Designing a small binder for an Htaa domain

How does one protein hold on to a surface that is part charged, part greasy? The target, an Htaa domain-containing protein from Microbacterium, poses that problem: an arginine-bearing loop lies beside a helix with exposed hydrophobic side chains. A binder must cover the hydrophobic groups without stranding the polar ones.

Target sequence: MTALRWGIKKSLHEYVRSAEGSIEVADGARLDGDEVIFPADDGVEGAFTGSVRFLAHGGMMDWRLAAPHLEDGGSIVTIGGRRGARVQFASVEAGEVSLTLDGAILLGNFYAPGTALDPLRVE

Starting binder, 84 residues: NEKEKEKKEKKKVIEKLAKLFAKNEDKLDKLIEKVKDDKELKKIAAIMDEAGHNEEGYRNAFGYYSLETLKKLLKVAEEVFGEQ

The predicted pose of the binder on its target:
């Protein structure tokens, strides 16, 4: 069984902890330290299930990242799609993962577009 | 001046949008269908759908977009969400 191991951004985990918030996983995802393990979506290459939710400030920060897919030969990470539309959240170039403009907006502009994200790996 | 008027107008539009989106998450699929042929609005709707935003979160995200874009979205949102 393959899985996607990805922490998203270590500083986000640190921020949520410093704000005494919570990091919650669902739909089969697991936490392993500052990494989220997203299980494979059966029969769909490059697609994963599970979600991670970053909560802080009594719910004023409430960000959910679900169902990451590695698309376009692994160069784009999309998320979401519960209502049929996915967000191009990150790009991958030469193994380097960076936040897209759309991803930055989704995270409330907490990080600038182009911000380096944690590496990801399929295991 | 003209810049201050635009800034105040943008702030008002964002406040209305944030309240509408926070109140009407159950109708977001209708909004997505309504804007499916508008490439820009479709992307915005998808982004708002994927974040579990509260009103402040929506306000922050909407701040990125131009007044022109926000007014287009508000018109559609009022049509779709105001019919409840």

All structures and outcomes here are computed, and no experiment has tested them. Every swap is in the binder. Residues numbered 79 and above are the target's, and lower numbers are the binder's unless stated otherwise.

At the start, the binder's third helix supplies much of the interface: I47 rests against V87, D102 and L106, D49 forms salt bridges with R82 and R83, and E50 lies along G80, V87 and L106. This design is our baseline until a variant scores above it.

What happens with A46M and I47R, neighbors on the third helix? Computed binding falls steeply, and the variant cannot be placed reliably. A46 sat against A85, where methionine may lack room. Arginine could in principle pair with D102, but it also brings charge toward hydrophobic V87 and L106, which isoleucine covered.

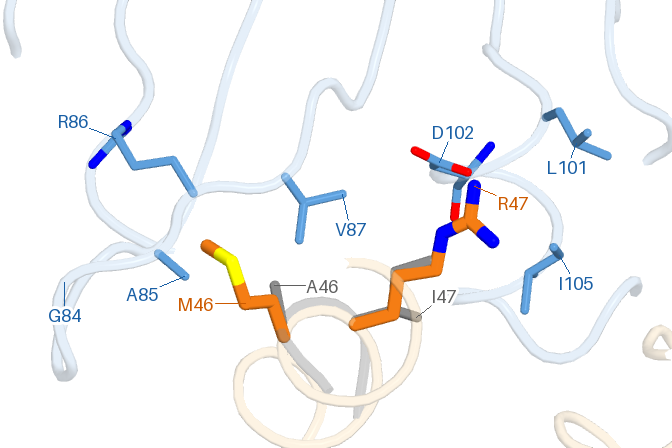
I47R and A46M are laid onto the earlier pose near target A85, V87 and D102, with old side chains gray, new ones orange and target residues blue. In every panel, a dashed line is a polar contact in that particular model; the text counts only contacts that most of the models share.

How about I32W, I47K and E56M? This variant scores far below the baseline, with no dependable arrangement. I32, on the second helix, leaned on R83, while E56, on the fourth, only grazed the target's M60. A charge at 47 is again a suspect, though the bulky tryptophan could contribute.

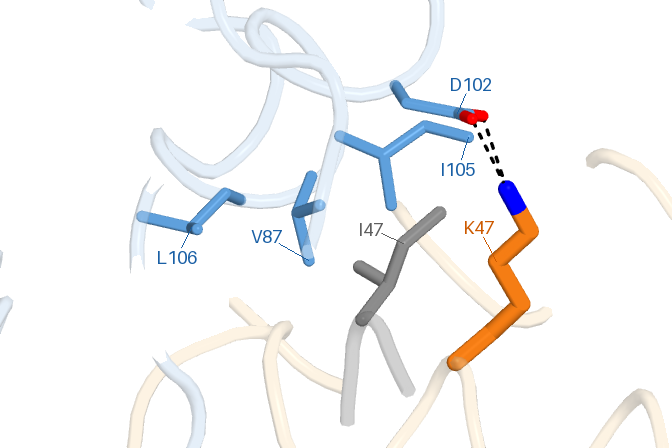
I47K is shown with target V87, D102, I105 and L106.

Now take E25G, E50L and N54D: which way does the prediction move? Predicted affinity decreases, and the pose becomes uncertain. Loop residue E25 hydrogen-bonded to R83 through its backbone, and N54, in another loop, to the backbone of the target's G59 and M60. Aspartate lacks asparagine's side-chain donor. Leucine might seem suited to V87 and L106, but these swaps cannot be judged separately.

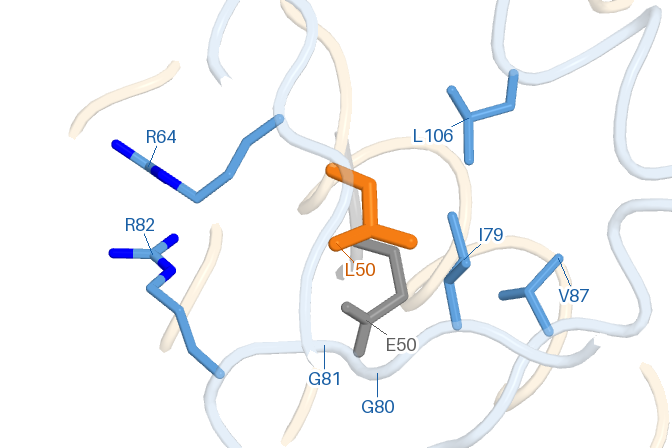
E50L appears among target G80, G81, R82, V87 and L106.

What do I47A and Y64L do? They are predicted to destabilize the complex severely, leaving no trustworthy pose. Y64, on the fourth helix, lay against L101 and I105. Both replacements are hydrophobic but smaller, so they probably leave the target's helix poorly covered.

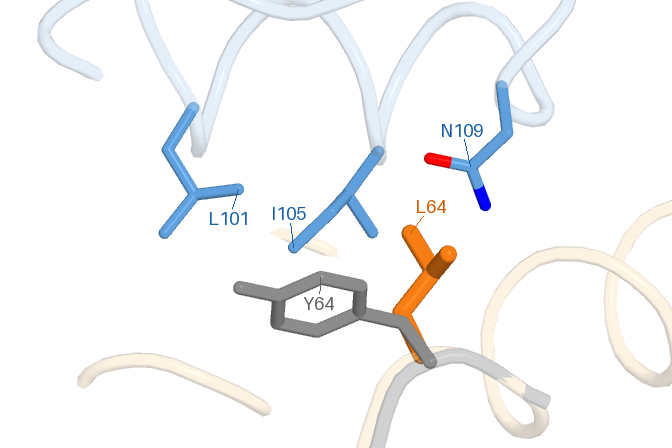
Y64L is laid onto the earlier pose beside target L101, I105 and N109.

And D29S, E50K and G52T together? Computed binding drops sharply, and the binder finds no settled position. D29, on the second helix, only brushed R83, as loop residue G52 did the target's D62. The likelier cause is E50K, which reverses a charge near the arginine loop.

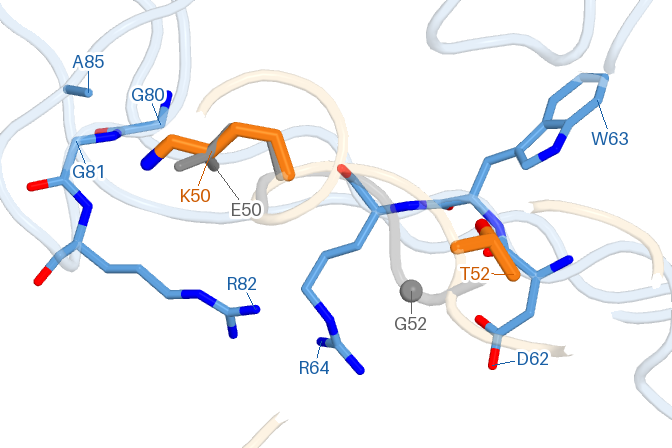
E50K and G52T are laid onto the earlier pose near target D62, G80, G81 and R82.

What if E50K comes with D49E and H53M instead? The variant again scores far below the baseline and yields no reliable complex. D49E keeps the charge but lengthens its reach, possibly upsetting the salt bridges to R82 and R83. H53, in the following loop, had scant contact with the target's D62. The shared lysine adds to the suspicion about position 50.

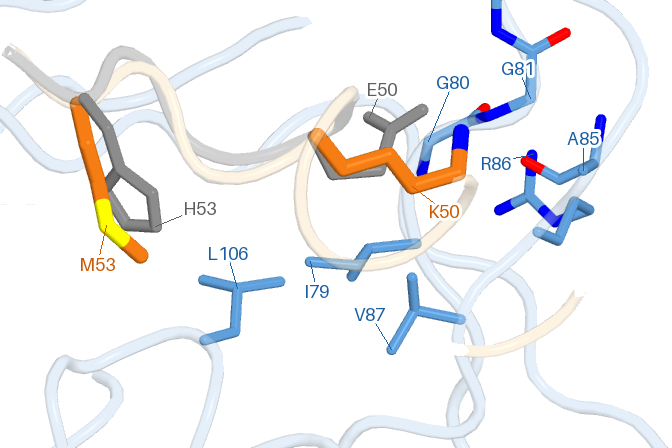
E50K and H53M are shown with target G80, G81, R82, A85 and V87.

Where does I47A with E50F leave us? Predicted affinity decreases greatly, and the placement is doubtful. Both original side chains met V87 and L106. Shrinking one while enlarging the other apparently does not preserve the fit.

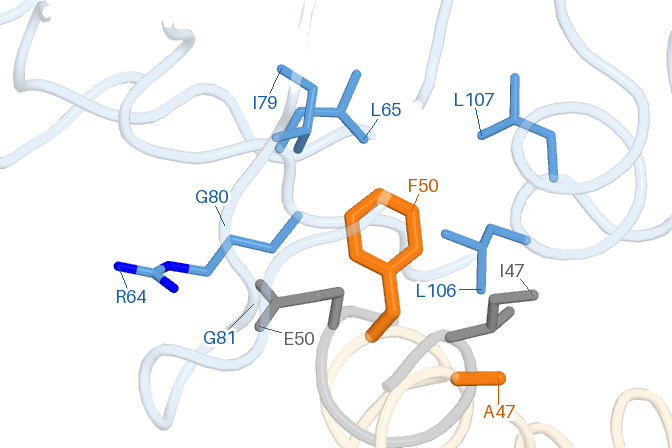
E50F and I47A appear near target I79, G80, G81 and L106.

What about D26S, in a loop, and A61D, on the fourth helix? Computed binding goes up, and this variant becomes the baseline. Position 26 has no persistent target contact either way. A61 scarcely reached I105, whereas D61 rests against it and hydrogen-bonds to N109.

The binder also shifts. E25 and I32 let go of R83, and A46 leaves A85, but E50 now meets G81 and hydrogen-bonds to the backbone of R82 and R83. Backbone NH groups are natural partners for a carboxylate, so the gain may owe as much to this new seating as to D61's own contacts.

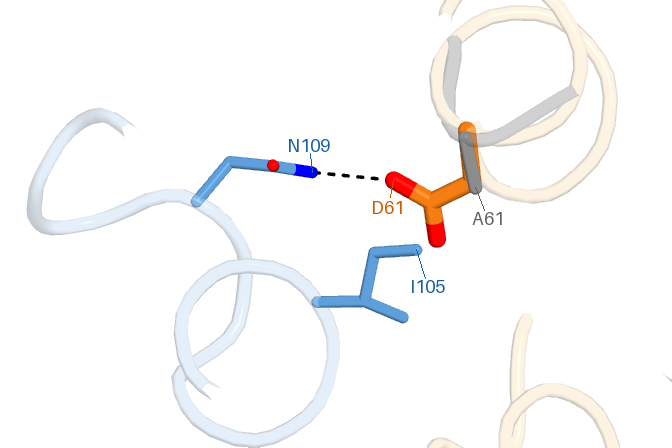
A61D is shown with target I105 and N109, the old binder laid onto the new pose.

How do E25D, H53L and D61V fare? Predicted affinity increases greatly, and all three swaps are carried forward into a new baseline. E25 had no lasting contact, but D25 forms a salt bridge and a backbone hydrogen bond with R82. V61 gives up the hydrogen bond to N109 and nestles against I105 and N109, while L53 only skims I105 and G108.

Elsewhere, M48 gains I105 as Y64 loses it, and D49 gains a salt bridge and a backbone hydrogen bond to R82. A plausible reading is that acids around the arginine and hydrophobic groups around I105 each suit their surroundings, though no swap can claim sole credit.

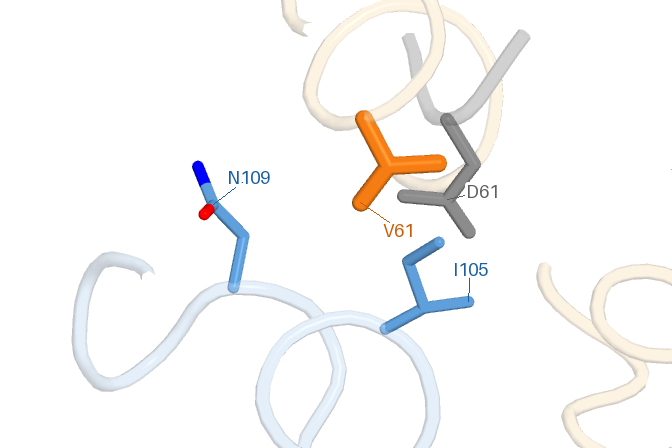
D61V is shown beside target I105 and N109.

What follows from L28K, on the second helix, with I47T? Computed binding goes down a long way. L28 was at the fringe of R82, and lysine puts a like charge close to it. T47 hydrogen-bonds to D102 and keeps I105, but loses V87 and L106. E50 also loses its backbone-to-backbone bond with R82. New salt bridges, D25 to R83 and K43 to D102, apparently cannot offset the repulsion and lost hydrophobic cover.

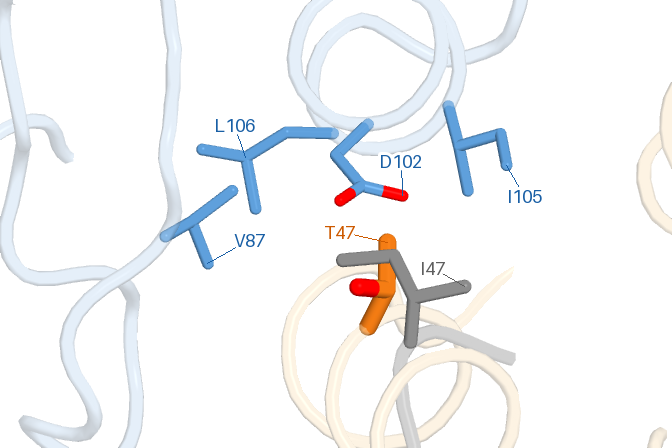
I47T is shown with target V87, D102, I105 and L106.

Consider E50Q, A51V and V61G: what is the result? The variant scores far below the baseline and has no convincing pose. In the baseline, E50 hydrogen-bonds to the backbone of R82, R83 and A85, and glutamine trades its charge for an amide. Valine may crowd the spot where A51 met I105 and L106, and glycine removes the side chain that covered I105 and N109.

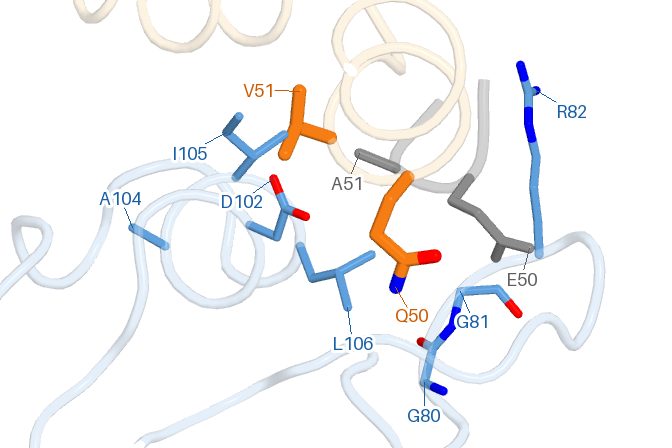
E50Q and A51V are laid onto the earlier pose near target G81, R82, I105 and L106.

What of I47A, E50P and V61L? They are predicted to destabilize the complex strongly, and its geometry is unresolved. Proline has neither a carboxylate for the target loop nor a backbone NH, and it tends to disrupt helices. Alanine probably leaves a gap over V87 and L106. With those changes present, we learn little about leucine at 61.

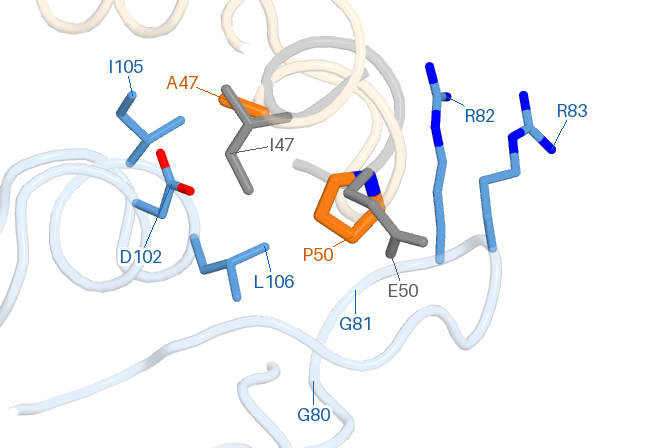
E50P and I47A are laid onto the earlier pose near target R82, R83, I105 and L106.

How does the pair D49Q and E50I do? Predicted affinity decreases steeply, with no reliable placement. These swaps remove adjacent negative charges facing the arginine loop. Glutamine cannot form D49's salt bridges, and isoleucine's side chain cannot accept E50's hydrogen bonds, which probably explains the loss.

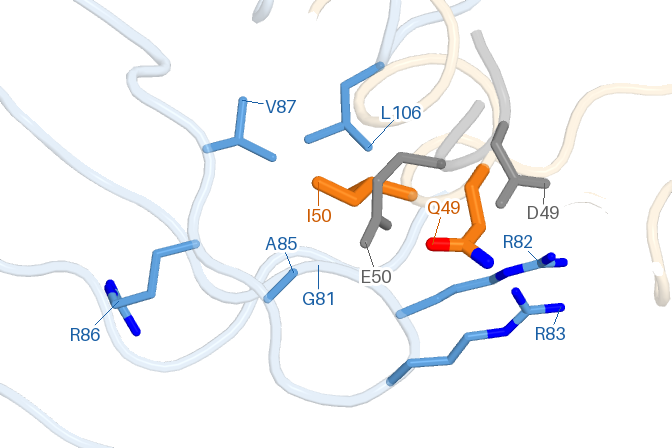
E50I and D49Q appear with target G81, R82, R83 and A85.

And E50Y with G52I? Computed binding falls far, and the pose is uncertain. Tyrosine can hydrogen-bond, but its large neutral ring seems a poor substitute for a carboxylate. G52 had only a glancing contact with R82, though isoleucine could restrict the binder's loop.

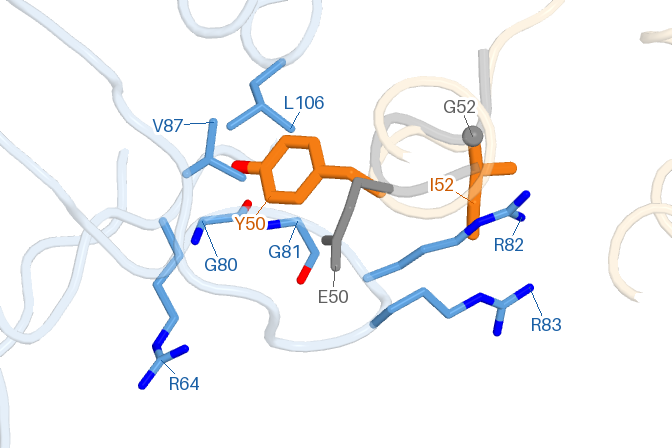
E50Y and G52I are laid onto the earlier pose near target G81, R82, R83 and L106.

What comes of E50I, L53F and Y64K? This variant lands far below the baseline in predicted affinity, without a credible arrangement. Besides losing E50's carboxylate, it removes the tyrosine that lay against L101, N109 and P113 and hydrogen-bonded to N109. Both ends of the interface may suffer. The effect of enlarging the peripheral L53 is unclear.

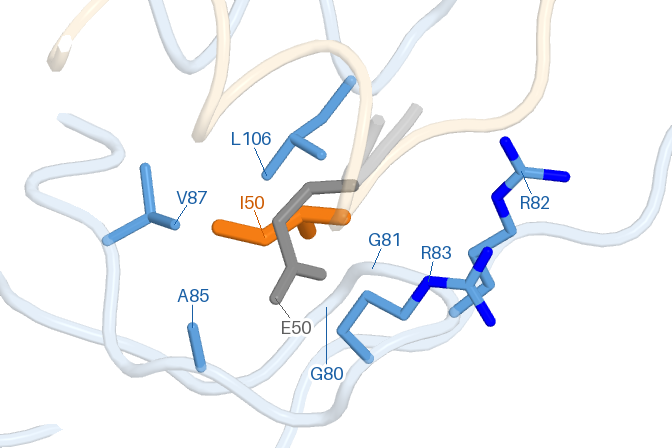
E50I is laid onto the earlier pose among target G81, R82, R83 and A85.

Which way do D49E and E50L take us? Computed binding goes down heavily, and no pose stands out as reliable. An acid remains at 49 and leucine could still meet L106, but that apparently does not replace glutamate's bonds to the target backbone.

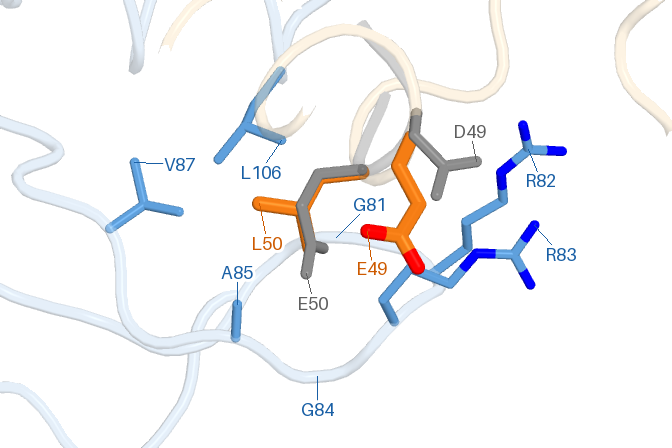
E50L and D49E are shown with target R82, R83, A85 and L106.

What happens with L28F, I47L and E50Q? Predicted affinity decreases greatly. F28 stays at the edge of R82, and L47 keeps D102, I105 and L106 but loses V87. Q50 retains the backbone-to-backbone bond with R82 and a bond to the backbone of R83, yet loses E50's other hydrogen bonds and its contact with G81 and L106. K43 gains a salt bridge to D102 without rescuing the variant. Precise shape and charge seem to matter, even among similar side chains.

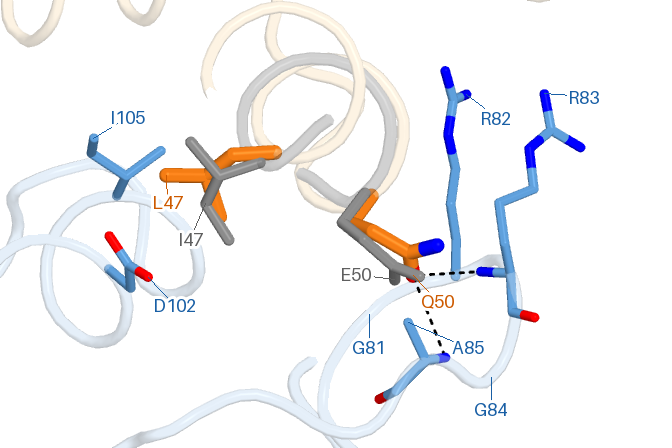
E50Q and I47L appear with target R82, R83, A85, D102 and I105.

How about E50D with Y65L? The pair is predicted to destabilize the complex badly, and the binder cannot be positioned with confidence. Aspartate keeps the charge but may be too short to reach the loop's backbone. Leucine may also cover L101 and I105 less well than loop residue Y65 did.

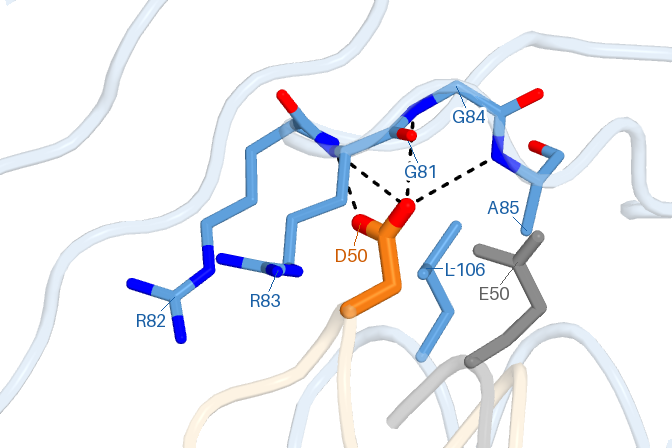
E50D is shown with target G81, R82, R83, A85 and L106.

The best design overall carries E25D, D26S, H53L and A61V, the last reached by way of aspartate. It scores far above the start, and its interface is predicted with confidence.

Final binder: NEKEKEKKEKKKVIEKLAKLFAKNDSKLDKLIEKVKDDKELKKIAAIMDEAGLNEEGYRNVFGYYSLETLKKLLKVAEEVFGEQ

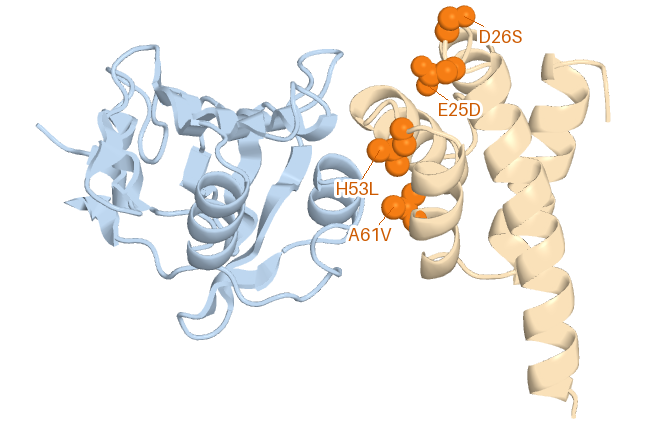
The whole final complex shows the target in pale blue and the binder in pale orange, with side chains that differ from the start as orange spheres.

So what does this target want? At its arginine loop, the predictions favor acids: D25 paired with R82, D49 with R82 and R83, and a full-length glutamate at 50 bonding to the loop's backbone. Along its helix they favor fitted hydrophobic groups: I47 spanning V87, I105 and L106, with M48, a small A51 and V61 around I105, and tyrosines at 64 and 65 over L101.

They disfavor positive charge near R82, a charged or smaller side chain at 47, and trading hydrophobic cover for an extra polar contact. Every variant that replaces I47 or E50 scores below its baseline. Those swaps always come with others, so the case rests on repetition, but these are the residues the predictions most consistently favor keeping.